A glutamate heading a run of three acidic residues marks the site on this target, a (S)-ureidoglycine aminohydrolase cupin domain-containing protein from Conexibacter arvalis. The binder is an antibody Fv. Nothing here has been assayed: all structures and effects on binding are a model's predictions.

Target sequence: MAMHRMETAGAALTPAGRKATTIAGDPVEAWTALYEDERVEVGVWECTPGSFTSHWDGRTESIHVISGEGTLIEEDGTRHELTPGALVVMPAGARGTWEIRETIVKSYTIVQSG

Starting antibody: VH: EVQLVESGGGLIQPGGSLRLSCAASGFAFSNFKMSWVRQAPGKGLEWVSVIYISGSTRYADSVKGRFTISRDNSKNTLYLQMSSLRAEDTAVYYCAREREYAMEYWGQGTMVTVSS VL: DIQMTQSPFTLSASVGDRVTITCRASQSVGIDLNWYQQKPGKAPKLLIYAASSLQSGVPSRFSGSESGTDFTLTISSLQPEDFATYYCQQSYRRPWTFGQGTKVEIK

Folding the sequences together gives this model.
């Protein structure tokens, strides 16, 4: 199997439109997957300011924030700041609300549970 | 606009082979995993196969070993090579673009009839 | 494999009726449950993903909900263009599997 590599800074991302789970604002996402098979997806994602929800049913996601500013909030209200250099893991079954104040760019790894 | 157009269907005898094509346009084809789904006449939908961005593949048990999904990113085209065809493979075959754990866009389908 | 059991198989209704279709998963699928509409001679069209999220361009009379392994598609006021067959589909685990379908017919 060949190795895969990309530069995350300035990566060309595919527009994906507005977040369907939007609570506030007009968050618009874009992404590019570097690698994806049945178990794992790795890539870069961006999203403009706004608030929306996410769920991690059957999958764990690890993110590394490259640029931007926001907060990821758990159902119990626990807040996790999303600033450059932040490393955050959402284990399978997690639910969260994003509050993006400056466009976030992150690298991500998603691992399917089964 | 996203468009998916299947072709290559037809009448074939049991044991025969056929290759379906799905021409994609209006999106960055190489950035999306793609699926085939089939529907026997008067019946429900059955997922057949997926090809991931890496080229990794999965198959329904009913077609494993007989069907091969593939893609040519330079031509924005998805393929389904079908061999050892059986009467129960008779169906309309749809290609679909997957996003966020759903089949977001579907082609119009191409009919495969396996009959003596 | 995860089995999706859809009911009813056929439903007769009049324009303006509230229509409810149910789907049960044989095990937990979280909210990885989609609804598709298929009109005769046409390809399926995604209506709802992630149990309750409306696909772009789908009218607001369509809604989805869930409770455990039970999922519901509701059409609040049936329109002439809504007479079609509806399928649920889980996307939690491969193979992705569909319910048997519910045909909504004019009364």
């Amino acid at each position: 199997m060949a190795m895969h590599r990309m530069e995350t800074a300035g990566a060309a991302l595919t527009p994906a439109g507005r977040k369907a789970t939007t609570i506030a604002g007009d968050p618009v996402e874009a992404w590019t997957a570097l690698y994806e098979d049945e178990r794992v997806e790795v890539g870069v994602w961006e999203c403009t300011p706004g608030s929306f929800t996410s769920h991690w049913d059957g999958r764990t996601e690890s993110i590394h924030v490259i640029s931007g500013e926001g907060t990821l909030i758990e159902e119990d209200g626990t807040r996790h700041e999303l600033t450059p250099g932040a490393l955050v893991v959402m284990p399978a079954g997690a639910r969260g609300t994003w509050e993006i104040r400056e466009t976030i760019v992150k690298s991500y790894t998603i691992v399917q549970s089964g | 606009e996203v468009q998916l157009v299947e072709s290559g269907g037809g009448l074939i005898q049991p044991g025969g082979s056929l290759r379906l094509s799905c021409a994609a346009s209006g999106f960055a084809f190489s950035n999306f995993k793609m699926s085939w789904v089939r529907q026997a006449p008067g019946k429900g939908l059955e997922w057949v196969s997926v090809i991931y961005i890496s080229g990794s593949t999965r198959y329904a048990d009913s077609v494993k070993g007989r069907f091969t999904i593939s893609r040519d990113n330079s031509k924005n085209t998805l393929y389904l090579q079908m061999s050892s065809l059986r009467a129960e493979d008779t169906a309309v075959y749809y290609c679909a673009r997957e996003r966020e754990y759903a089949m977001e866009y579907w082609g119009q389908g191409t009919m495969v009839t396996v009959s003596s | 494999d995860i089995q999706m059991t859809q009911s009813p198989f056929t439903l007769s209704a009049s324009v303006g009726d509230r229509v409810t279709i149910t789907c049960r998963a044989s095990q937990s699928v979280g909210i990885d449950l989609n609804w598709y509409q298929q009109k005769p001679g046409k390809a399926p069209k995604l209506l709802i993903y992630a149990a309750s999220s409306l696909q772009s361009g789908v009218p607001s009379r369509f809604s989805g909900s869930e409770s455990g392994t039970d999922f519901t598609l509701t059409i609040s006021s049936l329109q002439p263009e809504d007479f079609a067959t509806y399928y649920c589909q889980q996307s939690y685990r491969r193979p992705w599997t569909f319910g048997q379908g519910t045909k909504v017919e004019i009364k």

Numbering is sequential along each chain. Antibody residues are marked heavy or light; all others belong to the target. Each mutant is made from and compared with the template, the best design so far.

Does binding survive leucines in place of heavy Phe32 and Tyr52, with tyrosine in place of heavy Ser54? The phenylalanine touches Thr14 and Trp31, heavy Tyr52 lies along Glu36, Asp37 and Glu38, and the serine meets Tyr35 and hydrogen-bonds to the Glu36 backbone.

Result: No, predicted binding weakens greatly, and no reliable pose emerges. Losing two aromatic contacts while crowding a small residue's position may be responsible.

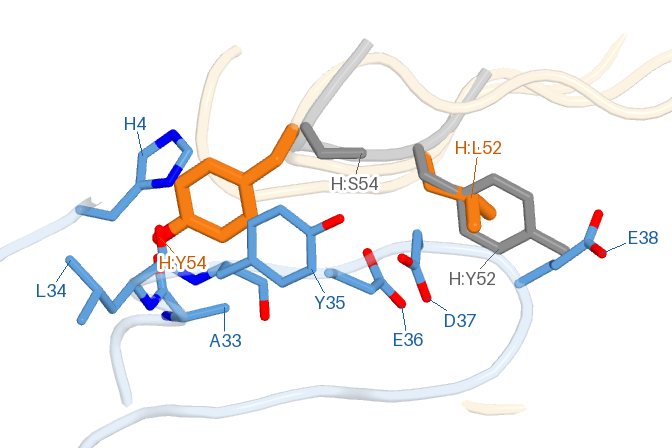
Tyrosine in place of heavy Ser54 and leucine in place of heavy Tyr52, overlaid on the template's pose near Tyr35 to Glu38, with old side chains gray, new ones orange and target residues blue. Here and below, any dashes link polar atoms that lie close in one sampled model; the discussion ignores those that don't recur across predictions.

How is the bound state affected by threonine in place of heavy Arg58 and leucine in place of light Ile31? The arginine forms a salt bridge with Glu38; the isoleucine touches His55 and makes a backbone hydrogen bond to Asp57.

Result: The modelled bound state is greatly stabilised, and this mutant becomes the template. Light Leu31 keeps both contacts and adds Arg95, while heavy Thr58 only grazes Glu38. Leucine's shape may fit better, though neither mutation is tested alone.

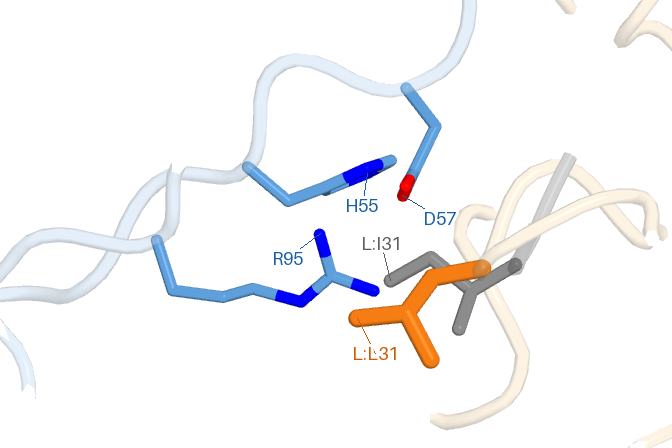
Leucine in place of light Ile31, beside His55, Asp57 and Arg95.

What's the likely effect of leucines in place of heavy Ile53 and light Tyr92, with aspartate in place of heavy Glu100? The isoleucine touches Glu36, the tyrosine rests on Asp57 and Gly58, and the glutamate sits near the like-charged Glu29.

Result: Likely no real change, so the template stays. Heavy Leu53 still meets Glu36, heavy Asp100 still faces Glu29, and light Leu92 loses only Gly58, leaving the chemistry much the same.

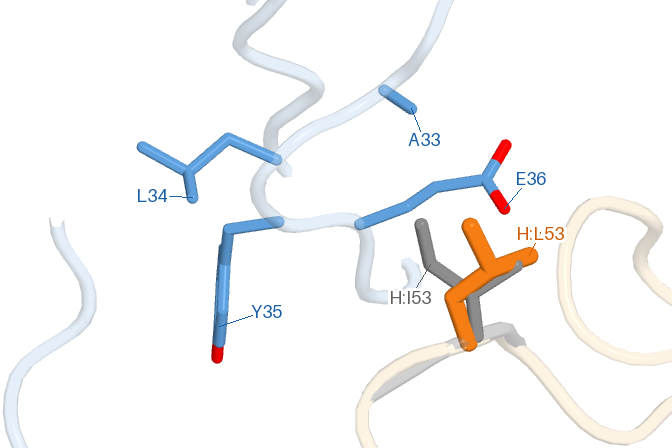
Leucine in place of heavy Ile53, near Tyr35 and Glu36.

Does binding survive arginine in place of heavy Tyr52, lysine in place of light Gly30 and asparagine in place of light Asp32? The tyrosine covers the acidic run, the glycine skims Asp57 and Arg95, and the aspartate pairs with Arg59 close to Asp57.

Result: No, computed binding falls steeply, and the antibody cannot be placed with confidence. Added positive charge might seem suited to these acids, but perhaps cannot repay a lost ring and salt bridge.

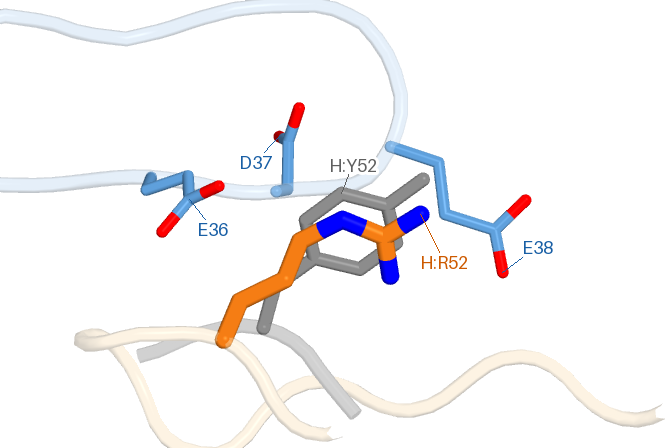
Arginine in place of heavy Tyr52, with Glu36, Asp37 and Glu38.

How would you characterise the impact of proline in place of heavy Ser54 and phenylalanine in place of light Leu31? The serine touches Tyr35 and bonds to the Glu36 backbone; the leucine lies against His55 and Arg95.

Result: The predicted bound state is strongly destabilised. Heavy Pro54 touches His4 and Tyr35 but, lacking an amide hydrogen and a hydroxyl, loses serine's hydrogen bonds, a plausible cause. Heavy Ile53 trades packing on Glu36 for a backbone bond, and heavy Phe32 leaves Trp31. Light Phe31 retains leucine's contacts.

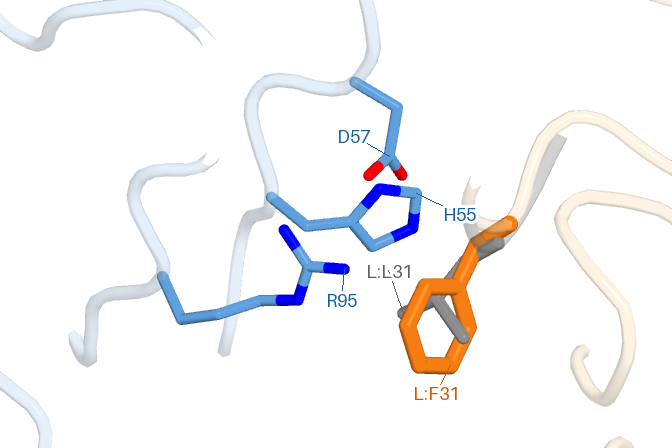
Phenylalanine in place of light Leu31, beside His55, Asp57 and Arg95.

What's the likely effect of proline in place of heavy Ala28, alanine in place of light Ser53 and leucine in place of light Tyr92? Heavy Ala28 scarcely reaches Thr14, the serine brushes Ala20 and Thr21, and the tyrosine covers Asp57 and Gly58.

Result: Likely a gain in binding, and all three mutations carry forward. Heavy Pro28 now rests against Thr14, light Ala53 remains peripheral, and light Leu92 keeps Asp57. Proline may add contact and stiffen its loop, but its share is not isolated.

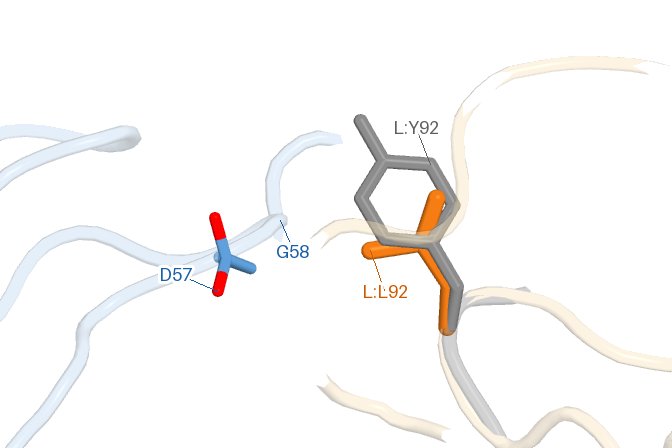
Leucine in place of light Tyr92, near Asp57 and Gly58.

Does binding survive proline in place of heavy Phe32, asparagine in place of light Gly30 and lysine in place of light Leu92? The phenylalanine contacts Thr14 and Trp31, the glycine grazes Asp57 and Arg95, and the leucine touches Asp57.

Result: No, it is predicted to weaken sharply, with no dependable pose. Proline removes an aromatic contact, and both it and the loss of glycine could distort their loops.

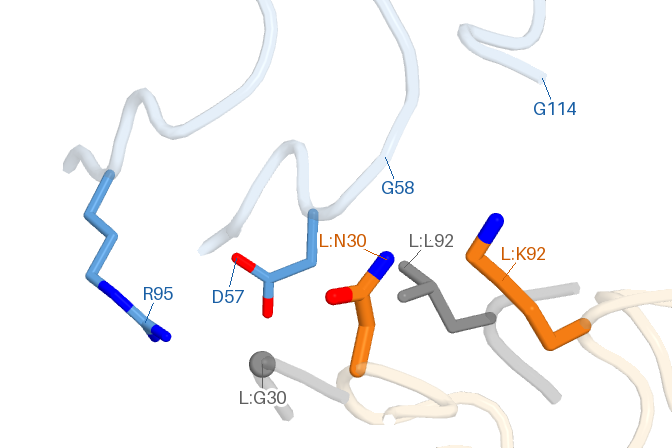
Lysine in place of light Leu92 and asparagine in place of light Gly30, with Asp57, Gly58 and Arg95.

How does the bound state respond to glutamine in place of heavy Glu104 and isoleucine in place of light Tyr49? The glutamate has no lasting target contact; the tyrosine, a framework residue, leans on Ala20.

Result: The computed bound state is stabilised, giving a new template. Light Ile49 keeps Ala20, light Ala53 settles against Ala20 and Thr21, and heavy Glu100 gains a salt bridge to Lys19. A smaller side chain may allow a closer approach, and shedding negative charge may suit this acidic site.

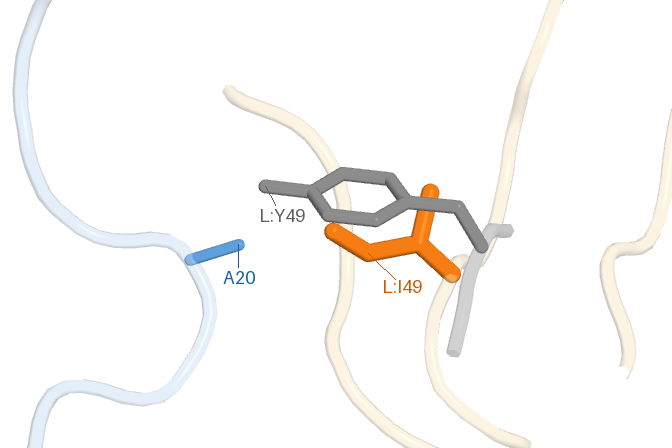
Isoleucine in place of light Tyr49, beside Ala20.

What's the likely effect of glutamine in place of heavy Ser56 and alanine in place of heavy Glu100? The serine touches Asp37 and hydrogen-bonds to Glu38; the glutamate pairs with Lys19 near Glu29.

Result: Likely no real change, and neither mutation is kept. Heavy Gln56 touches Asp37 and Glu38, bonding to the latter's backbone. Heavy Ala100 makes no stable contact, so losing an attraction and a repulsion together may balance out.

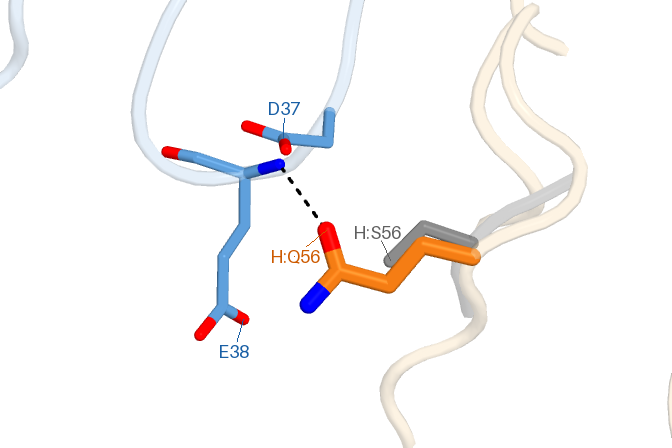
Glutamine in place of heavy Ser56, near Asp37 and Glu38.

Does binding survive isoleucine in place of heavy Glu100, arginine in place of heavy Tyr101 and asparagine in place of light Gly30? The glutamate pairs with Lys19, the tyrosine lies against Arg59 and hydrogen-bonds to it and Gln112, and the glycine skims Asp57 and Arg95.

Result: No, modelled binding weakens severely, leaving the pose uncertain. An arginine facing Arg59 could be repelled, although the other mutations may contribute.

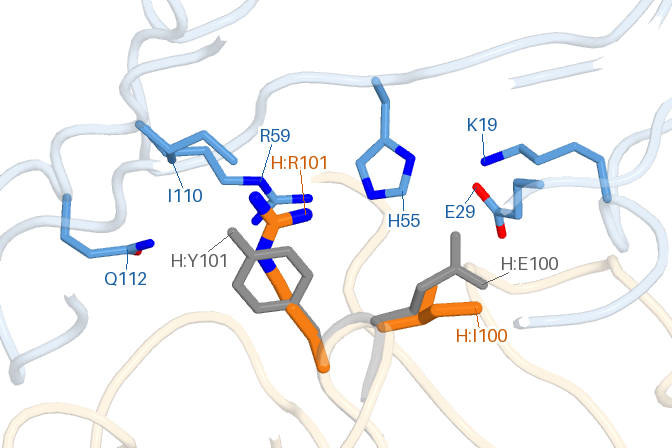
Arginine in place of heavy Tyr101 and isoleucine in place of heavy Glu100, overlaid on the template's pose near Lys19, Glu29, Arg59 and Gln112.

How would you characterise the impact of tryptophan in place of heavy Tyr52 and aspartate in place of light Gly30? The tyrosine spans the acidic run, while the glycine hardly meets Asp57 and Arg95.

Result: The modelled bound state is greatly destabilised. Heavy Trp52 still spans the run, but light Asp30 presses a negative charge against Asp57. Heavy Ser56 loses Asp37, and light Asp32 loses a hydrogen bond to His55. Repulsion, extra bulk or both may be responsible.

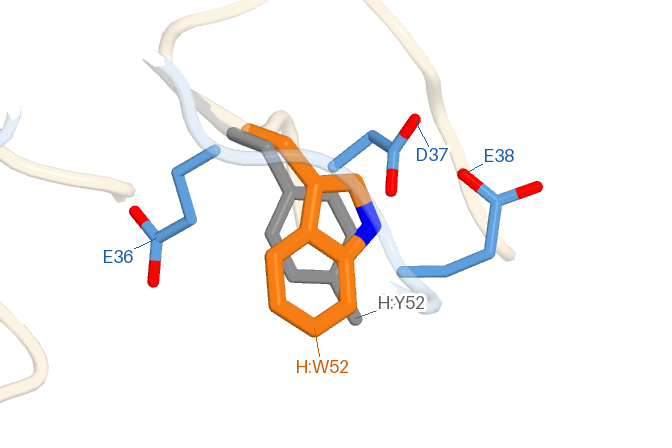
Tryptophan in place of heavy Tyr52, beside Glu36, Asp37 and Glu38.

What's the likely effect of proline in place of heavy Ser56 and histidine in place of light Leu31? The serine touches Asp37 and bonds to Glu38; the leucine contacts His55, Arg95 and, through its backbone, Asp57.

Result: Likely a loss in binding. Light His31 keeps those contacts and adds a hydrogen bond to Arg95, but heavy Pro56 cannot bond to Glu38, and light Asp32 lets go of His55. These losses may outweigh the gain.

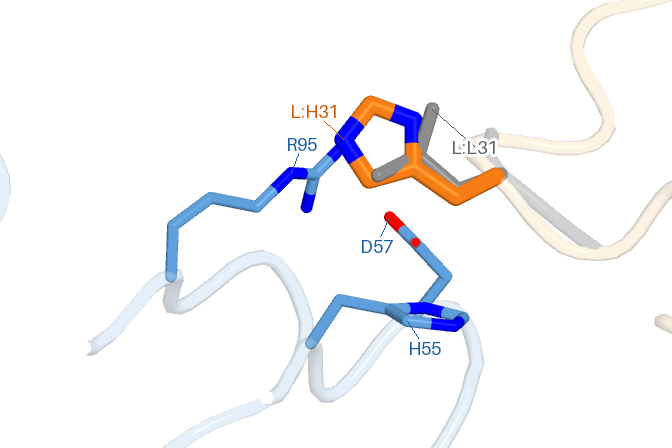
Histidine in place of light Leu31, with His55, Asp57 and Arg95.

Does binding survive aspartate in place of heavy Glu100 and tyrosine in place of light Leu92? The glutamate bridges to Lys19 near Glu29, and the leucine touches Asp57.

Result: Yes, predicted binding is intact, and the template is unchanged. The shorter heavy Asp100 loses Lys19, while light Tyr92 regains Gly58. Either these contacts matter little or the changes offset each other.

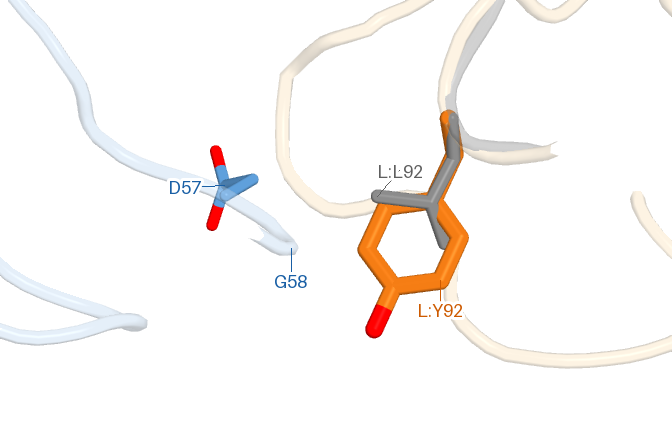
Tyrosine in place of light Leu92, near Asp57 and Gly58.

How is the bound state affected by leucine in place of light Val29 and tyrosine in place of light Asp32? The valine just brushes Asp57; the aspartate, also near Asp57, hydrogen-bonds to His55 and forms a salt bridge with Arg59.

Result: The predicted bound state is strongly destabilised. Light Leu29 remains marginal. Light Tyr32 touches all three target residues and hydrogen-bonds to Arg59 and the Asp57 backbone, but the salt bridge is gone and light Leu92 loses Asp57. Charge pairing may matter more here than added contact.

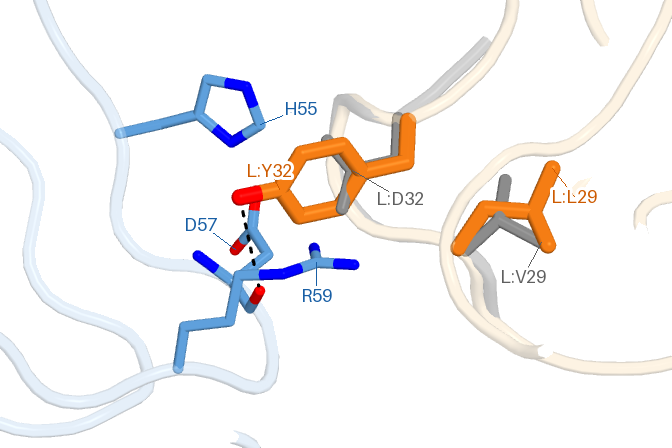
Tyrosine in place of light Asp32 and leucine in place of light Val29, with His55, Asp57 and Arg59.

What's the likely effect of isoleucines in place of heavy Phe32 and light Asp32, with asparagine in place of light Leu54? The phenylalanine meets Thr14 and Trp31, the aspartate holds His55 and Arg59, and the leucine grazes Ala20.

Result: Likely a loss in binding. Heavy Ile32 keeps only Trp31, and heavy Asn31 loses its hydrogen bond to Thr14. Light Ile32 touches His55 and Asp57 but cannot pair with Arg59, while light Asn54 stays peripheral. Either isoleucine could explain the decline.

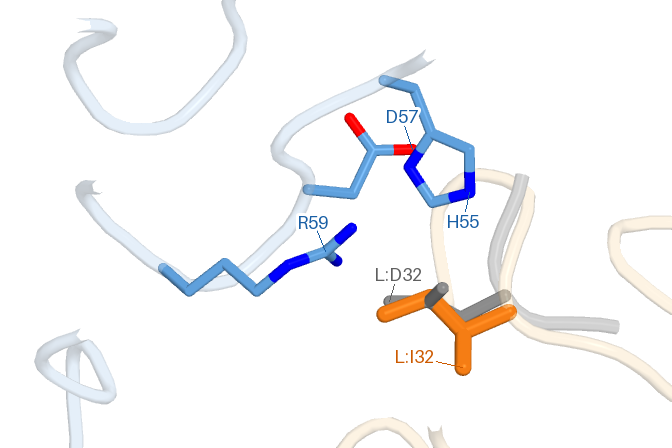
Isoleucine in place of light Asp32, beside His55, Asp57 and Arg59.

Does binding survive arginine in place of heavy Tyr52 and alanine in place of light Leu92? The tyrosine lies along the acidic run, and the leucine touches Asp57.

Result: No, it is expected to weaken. Heavy Arg52 covers the run and adds a salt bridge to Glu36, while light Ala92 falls out of contact. A flexible, charged chain may substitute poorly for the ring, though the alanine could also cost something.

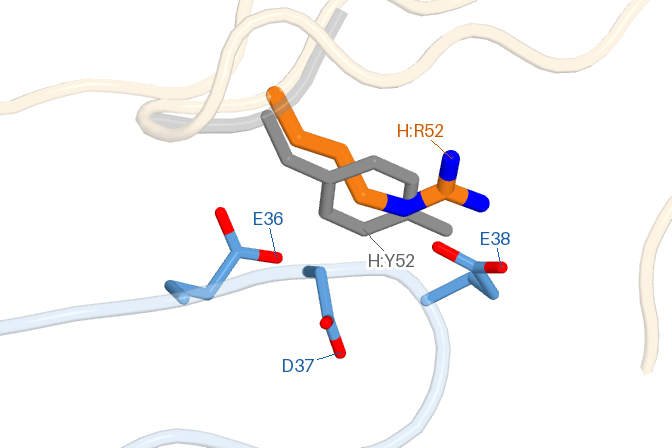
Arginine in place of heavy Tyr52, near Glu36, Asp37 and Glu38.

The best design overall is the standing template, with heavy Pro28, Thr58 and Gln104 and light Leu31, Ile49, Ala53 and Leu92. Its interface is confidently modelled, and its predicted binding is far better than the starting antibody's.

Final antibody: VH: EVQLVESGGGLIQPGGSLRLSCAASGFPFSNFKMSWVRQAPGKGLEWVSVIYISGSTTYADSVKGRFTISRDNSKNTLYLQMSSLRAEDTAVYYCAREREYAMQYWGQGTMVTVSS VL: DIQMTQSPFTLSASVGDRVTITCRASQSVGLDLNWYQQKPGKAPKLLIIAASALQSGVPSRFSGSESGTDFTLTISSLQPEDFATYYCQQSLRRPWTFGQGTKVEIK

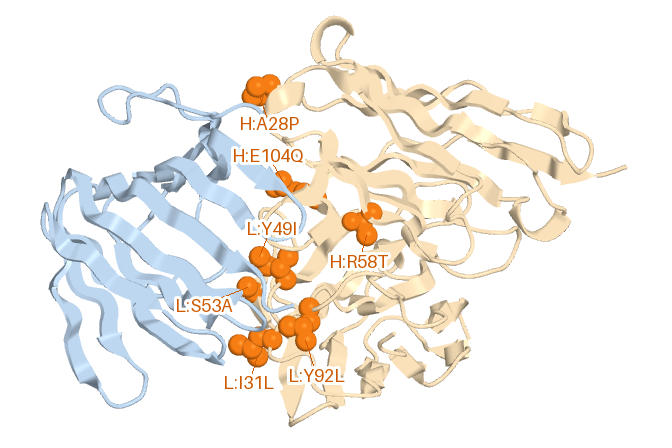
The final complex, with the target pale blue, the antibody pale orange and side chains that differ from the start as orange spheres.

Along the target's acidic run, the predictions favour heavy Tyr52 and a small hydrogen-bonding residue, heavy Ser54, against the Glu36 backbone. At Arg59 they favour the negative charge of light Asp32 and the ring and hydroxyl of heavy Tyr101. Aromatic heavy Phe32 suits Thr14 and Trp31, and aliphatic light Leu31 suits His55 and Arg95. Heavy Lys33 and Arg99 pair with Glu36 and Glu29, but are never varied.

Predicted gains come with modest nonpolar side chains near Thr14 and Ala20, while heavy position 100 and light position 92 tolerate some variety. Because mutations always come in groups, these preferences are inferences. The predictions argue against proline at heavy positions 32, 54 and 56, replacing light Gly30, and trading the heavy chain's contact tyrosines for arginine merely because the site is acidic.